The site on the dehydratase medium subunit poses a mixed chemical problem: a binder must cover leucine and aromatic side chains while accommodating the polar backbone of the strands and loops that run among them. Single mutations in a 94-residue minibinder were compared against this target, each made on the best design so far. All structures and binding outcomes were computed, and none was measured.

Target sequence: MDDHKAVFVPIISQKVSSSISLKEMCAGLEEEGVPYRISAEPQEHSSSLPISILIKGNQFMIFHEKLPEGQSYLNGTAGLERWGGKNAARLVKGLPLCLE

Starting binder sequence: SAGEELINLAIELLAKGQKAVREFVKAVLLQLLTIDDESAKKAIKENAKTFRKVAEGKLNVEKIFNGLGVGVPESEEAELVEKAKKRIEELEAQ

Computed backbone of the complex, before any changes:
Amino acid sequence: MDDHKAVFVPIISQKVSSSISLKEMCAGLEEEGVPYRISAEPQEHSSSLPISILIKGNQFMIFHEKLPEGQSYLNGTAGLERWGGKNAARLVKGLPLCLE
Amino acid sequence: SAGEELINLAIELLAKGQKAVREFVKAVLLQLLTIDDESAKKAIKENAKTFRKVAEGKLNVEKIFNGLGVGVPESEEAELVEKAKKRIEELEAQ
């Protein structure tokens, strides 16, 4: 049904000042081989993947479409961006969360 | 079964564990509710082993999960466990 949608993790990084490193978040996704696209606004129909990332203020949040609206999978603060990206990718791939 | 062990350990760790352990357990349960059937079956076996190591003090998740959280408040942890148990039972019946 959604064979024509692109495969990527949306990263919503609002223009408001943030302590969260987008570079490190993306590095985590890249380590796991999962594509991503950065935007300033949510675009809910653009990706076939069920995981999205919101960067806002001093935190990032990882959402899954099967969870209730507003309920995050994972969230974290500065210093954990790479770990957050890596685990977002692993959620996409259905792999166990990284504990290392 | 691995599923029964996972759920029993999840209940124990949610009752006795420090915050990082409880956040880790919730993250695993949410993953089991949201990934595909074949991935979930594998994750049940792997995480039952991991939960056992955490419960025995042989694996420390605090360095990782001290700053990571899950969007499930403590008041909803019992509901999360029940949902995960139901999914696991369905998966093991296949």
């Amino acid at each position: 049904m959604d064979d024509h949608k692109a495969v990527f993790v949306p990263i919503i990084s609002q223009k408001v000042s943030s302590s969260i490193s987008l570079k490190e978040m993306c590095a985590g996704l890249e380590e796991e081989g999962v594509p991503y696209r950065i935007s300033a606004e949510p675009q809910e129909h653009s990706s076939s993947l069920p995981i999205s990332i919101l960067i806002k203020g001093n935190q990032f949040m990882i959402f899954h479409e099967k969870l209730p609206e507003g309920q995050s999978y994972l969230n974290g603060t500065a210093g954990l961006e790479r770990w957050g990206g890596k685990n977002a990718a692993r959620l996409v791939k259905g792999l166990p969360l990284c504990l290392e | 079964s691995a599923g029964e062990e996972l759920i029993n350990l999840a209940i124990e760790l949610l009752a006795k564990g420090q915050k990082a352990v409880r956040e880790f357990v919730k993250a695993v349960l949410l993953q089991l509710l949201t990934i595909d059937d074949e991935s979930a079956k594998k994750a049940i076996k792997e995480n039952a082993k991991t939960f056992r190591k955490v419960a025995e003090g042989k694996l420390n998740v605090e360095k990782i999960f001290n700053g990571l959280g899950v969007g499930v408040p403590e008041s909803e942890e019992a509901e999360l466990v029940e949902k995960a148990k139901k999914r696991i039972e369905e998966l093991e019946a296949q």

In the starting model, the binder's helix 2 lay against target H64, K66, L67, Y73 and L91, and its helix 4 against target W83, L99 and E100. A binder strand formed backbone hydrogen bonds with target S72 and N75.

## Mutant 1: V28I

V28I left predicted binding essentially where it was. In binder helix 2, valine only grazed target L97, whereas isoleucine packed against it. The added contact brought no evident benefit, and valine was kept.

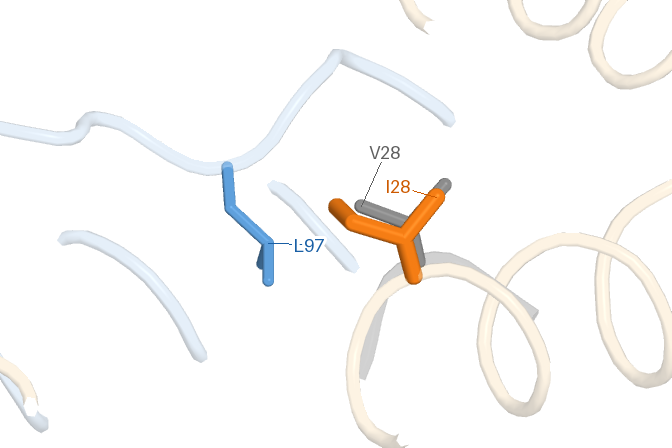
V28I beside target L97, with the old side chain in gray, the new one in orange and the target residue in blue. Only one of the repeated predictions is pictured each time, with dashes for its possible hydrogen bonds; a bond that most other predictions lack is treated as absent in the text.

## Mutant 2: I64S

With I64S, the binder was predicted to bind about as well as before. Isoleucine in helix 4 had contacted target W83, L99 and E100. Serine lost E100 but added a hydrogen bond to the L99 backbone, possibly an even exchange. Isoleucine stayed.

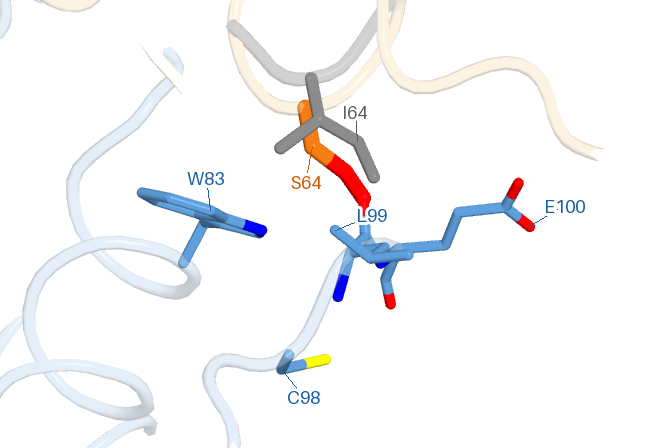
I64S with target W83, C98, L99 and E100.

## Mutant 3: S39Q

Introducing S39Q left modelled binding intact. This helix 3 position traded serine's packing against target G94 for a hydrogen bond from glutamine to the backbone of target K93. The mutation was not adopted.

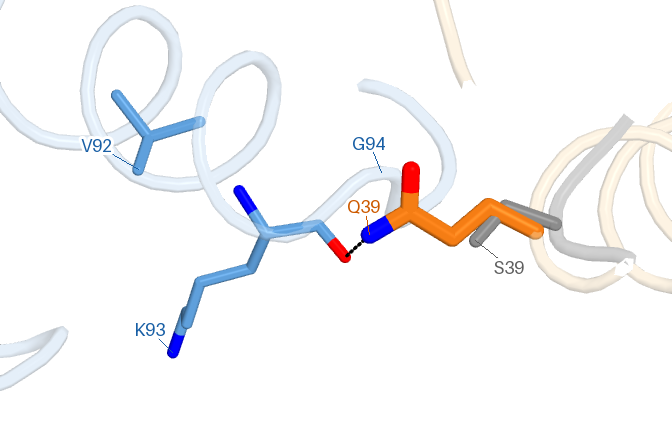
S39Q beside target V92, K93 and G94.

## Mutant 4: L30R

The L30R change appeared to hurt predicted binding. Leucine in helix 2 had rested against target L67 and Y73, with a backbone hydrogen bond to Y73. The mutant could not be placed reliably, so a poor match between arginine's charge and this hydrophobic patch remained an inference.

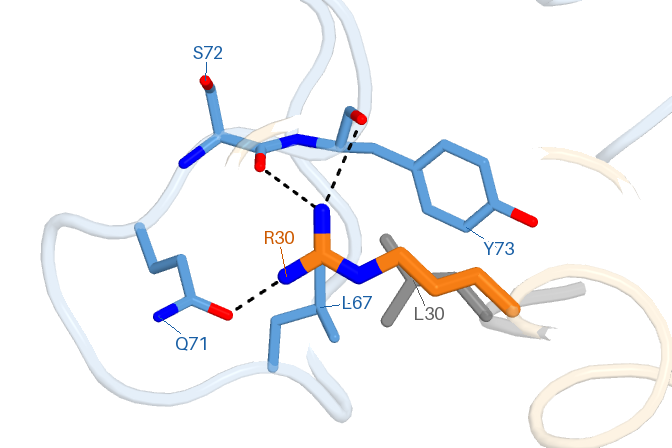
L30R with target L67, Q71, S72 and Y73.

## Mutant 5: I35R

Predicted affinity diminished with I35R. Isoleucine, in the loop after binder helix 2, had covered target G94, and the mutant gave no dependable binding geometry. A long, charged side chain may have been hard to fit so near the target backbone.

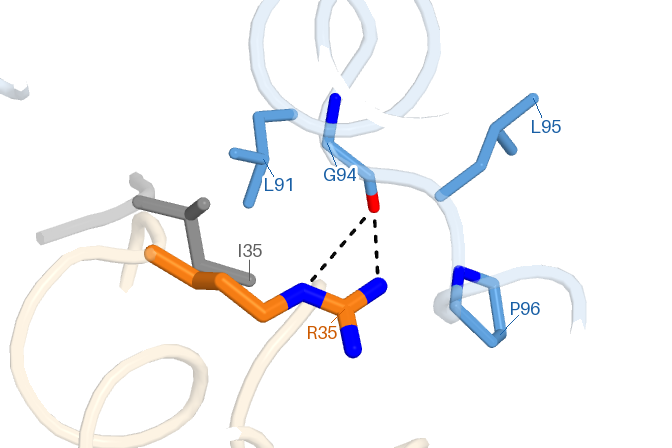
I35R with target L91, G94, L95 and P96.

## Mutant 6: L68I

Against the best design so far, L68I won on predicted affinity by a large margin. Leucine in the binder strand had contacted target F60 and L80. Isoleucine instead met L80 and W83, and binder F65 also came to pack against target W83. Its β-branched shape probably suited the strand and consolidated this hydrophobic cluster. L68I was carried forward.

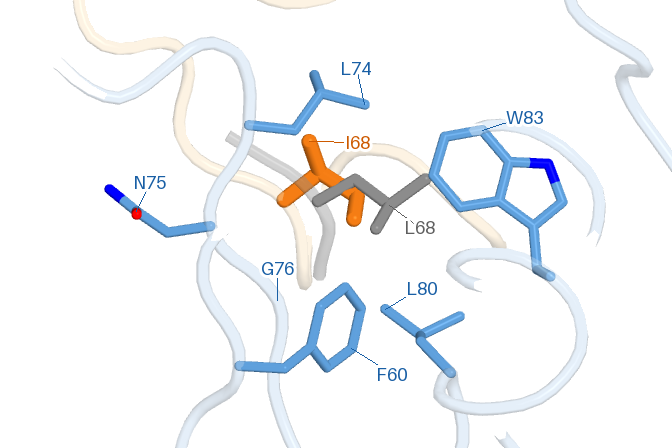
L68I among target residues including F60, L74, L80 and W83.

## Mutant 7: S39Q

Repeated on the L68I design, S39Q pushed predicted binding downward. Glutamine again hydrogen-bonded to the backbone of target K93, this time also preserving serine's contact with target G94. These contacts did not explain why a previously neutral mutation now carried a cost.

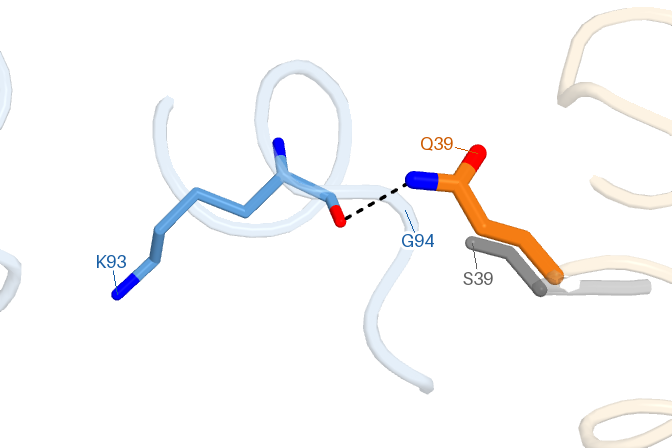
S39Q beside target K93 and G94.

## Mutant 8: V70K

As for V70K, the binder was predicted to bind far worse. Valine in the binder strand had only brushed target Y73 and L74. The lysine mutant made a backbone hydrogen bond to target N75, but binder A27 lost its backbone hydrogen bond to target Y73, and binder I64 and I68 parted from target E100 and L80, respectively. The scattered losses suggested a shifted interface.

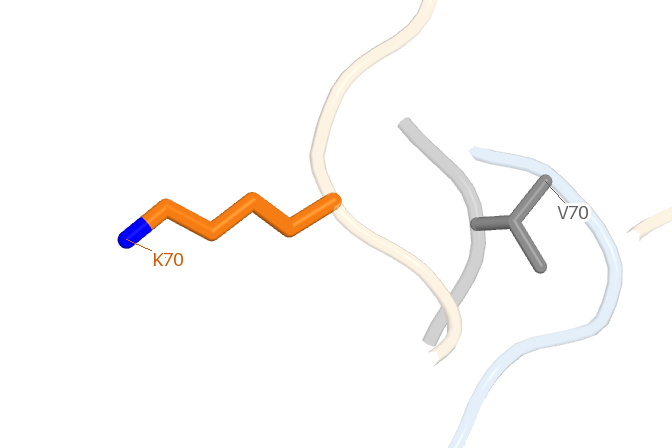
V70K, with the old binder superimposed on the new pose and no target residue near enough to draw.

## Mutant 9: I68Q

Introducing I68Q sharply lowered computed binding. Isoleucine had joined the binder strand to target L80 and W83, whereas the glutamine mutant yielded no trustworthy pose. A polar amide presumably could not replace that hydrophobic packing.

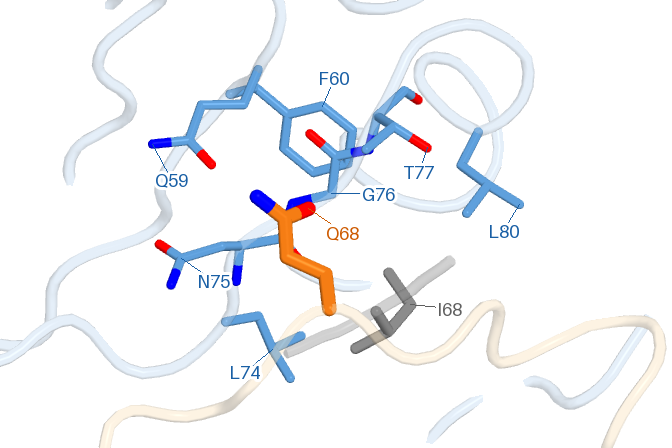
I68Q laid onto the earlier design's pose, with target residues including F60, L74, N75 and L80.

## Mutant 10: V70Y

The V70Y change seemed to hurt predicted binding severely. Tyrosine packed against target Y73 and L74, which valine had scarcely reached, and hydrogen-bonded to the Y73 backbone. Binder Q31 and T34 also gained contacts. However, binder A27 lost its bond to target Y73, and binder I64 left target W83 and E100. As with lysine, a larger residue on the strand apparently displaced useful contacts elsewhere.

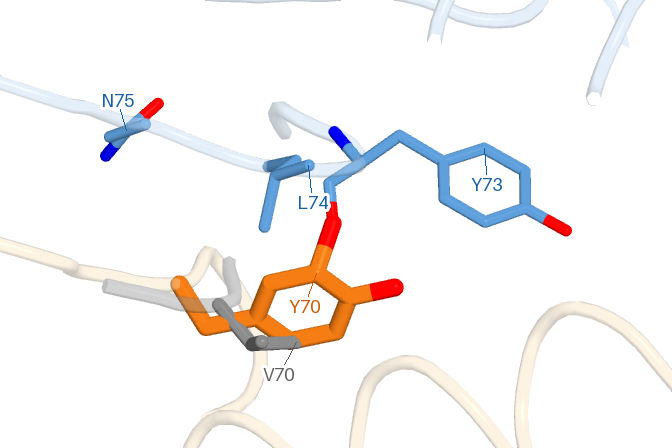
V70Y with target Y73, L74 and N75.

## Mutant 11: F65D

Modelled affinity was greatly diminished by F65D. Phenylalanine in helix 4 had lain against target W83, while aspartate held no persistent target contact. Binder F24 and L30 gained interactions, but binder A27, I35 and I64 each gave up some hold on the target. Replacing an aromatic ring with a charge beside the tryptophan was the likely cause of the decline.

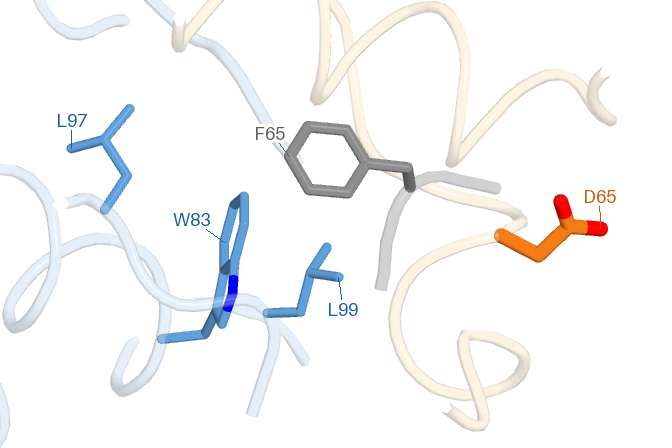
F65D with target W83, L97 and L99.

## Mutant 12: N47Y

The N47Y mutant beat the best design so far on predicted affinity. Asparagine in helix 3 had hardly reached target P96. Tyrosine packed against it and hydrogen-bonded to the backbone of target L97, while binder G71 gained a backbone hydrogen bond to target Q71. A ring bearing a hydroxyl plausibly suited both the proline surface and the polar loop backbone. N47Y was retained alongside L68I.

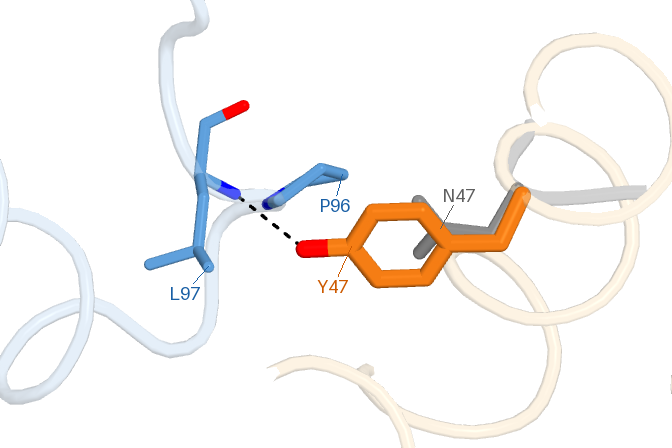
N47Y beside target P96 and L97.

## Mutant 13: I64R

I64R drove predicted binding steeply downward. Arginine in helix 4 kept isoleucine's contacts with target W83, L99 and E100 and added hydrogen bonds to the backbone of the latter two. Binder L30 and G71 gained interactions as well, so the contacts did not account for the result. Because serine had been tolerated earlier, bulk or charge may have mattered more than polarity.

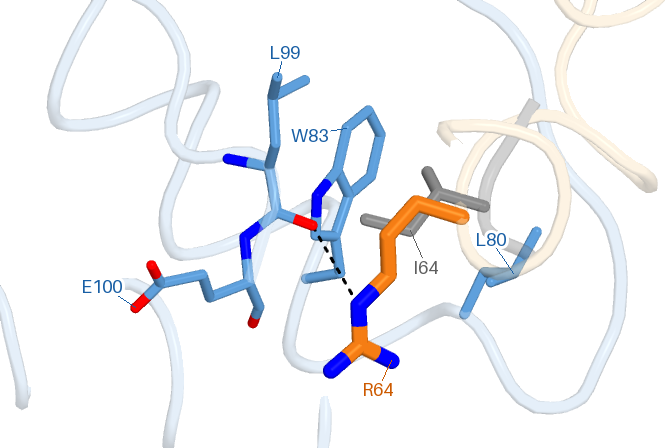
I64R with target L80, W83, L99 and E100.

## Mutant 14: L59I

With L59I, the binder was expected to bind about as well as before. Both side chains made only glancing contact with target L99 from a binder loop. Binder G71 gained backbone pairing with target Y73, while binder I35 lost target G94. Leucine was kept.

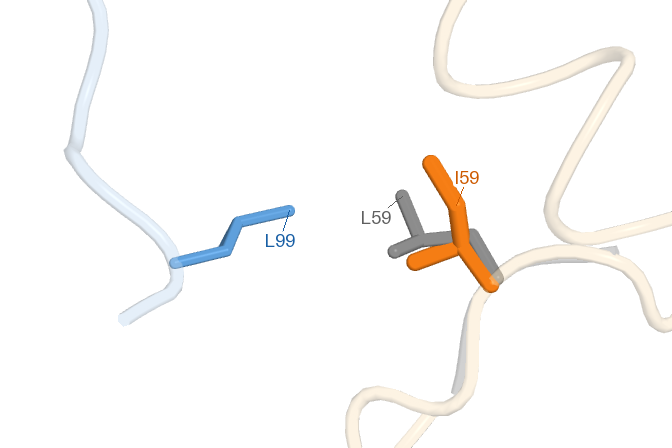
L59I beside target L99.

## Mutant 15: L59K

Introducing L59K left predicted binding about unchanged. Lysine packed against target L99 more than leucine had, probably through its aliphatic stem, and binder G71 again paired with target Y73. The mutation was not carried forward.

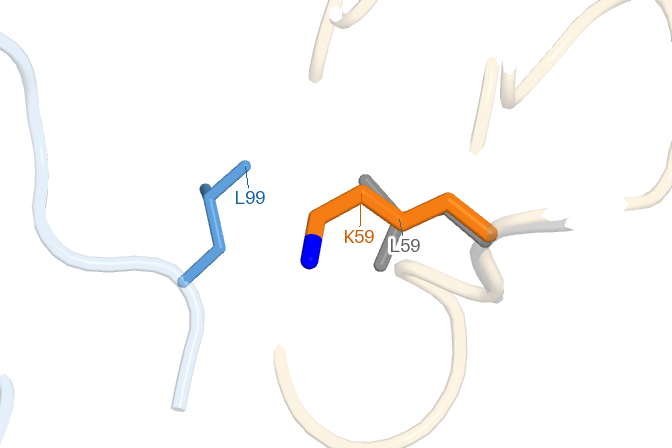
L59K beside target L99.

## Mutant 16: T34L

The T34L change appeared to help predicted binding. Leucine in helix 2 preserved threonine's packing against target H64, K66 and L67 and the backbone hydrogen bond to K66, and it also reached Y73. Binder L30 gained contact with target L67 and binder G71 paired with target Y73, although binder Q31 lost target L91. The larger nonpolar side chain probably covered this patch more fully. T34L was adopted.

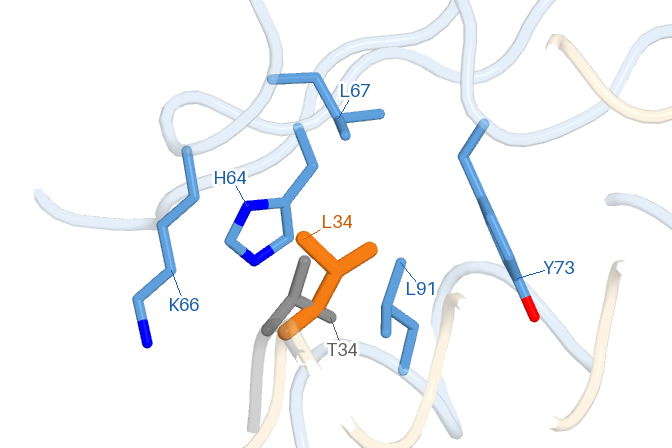
T34L with target H64, K66, L67, Y73 and L91.

## Mutant 17: L59Y

Predicted affinity was retained with L59Y. Where leucine had only skimmed target L99, tyrosine packed against it and hydrogen-bonded to its backbone. Extra contact from this binder loop again offered no clear advantage, and leucine remained.

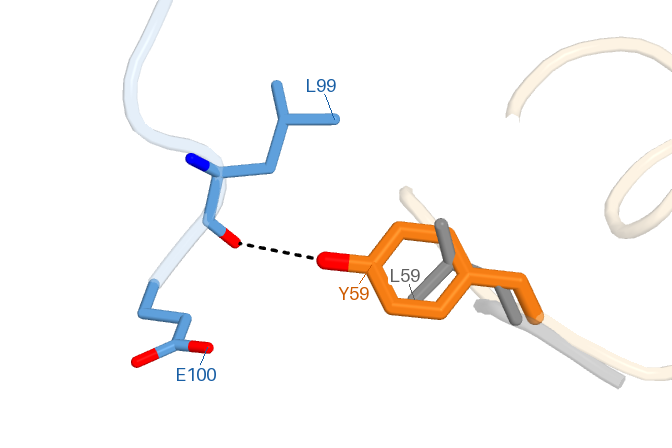
L59Y beside target L99 and E100.

## The final design and the target's preferences

The best design overall combined L68I, N47Y and T34L. It was predicted to bind far better than the starting design, with a confidently modelled interface.

Final binder sequence: SAGEELINLAIELLAKGQKAVREFVKAVLLQLLLIDDESAKKAIKEYAKTFRKVAEGKLNVEKIFNGIGVGVPESEEAELVEKAKKRIEELEAQ

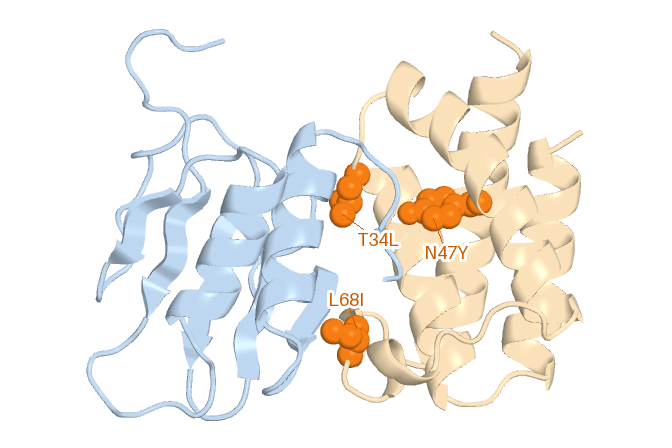
The final complex, with the target in pale blue, the binder in pale orange and the side chains that differ from the start as orange spheres.

The predictions favored hydrophobic packing around a backbone-paired strand, in which binder G67, G69 and G71 bonded to target T77, N75 and Y73. Target L80 and W83 were best served by β-branched isoleucine at binder position 68, with an aromatic ring at 65. The patch around target L67 and Y73 favored leucines at binder positions 30 and 34. Along the target loop from G94 to L97, the preferred binder residues were nonpolar I35 and Y47, which supplied both a ring and a hydrogen bond.

The predictions disfavored arginine at binder positions 30, 35 and 64, aspartate at 65, glutamine at 68 and, once L68I was present, glutamine at 39. Binder position 70 did best with compact valine rather than lysine or tyrosine, whereas positions 28 and 59 tolerated the substitutions tried. Added contacts alone were a poor guide: the favored side chains improved hydrophobic fit while leaving the surrounding interface largely in place.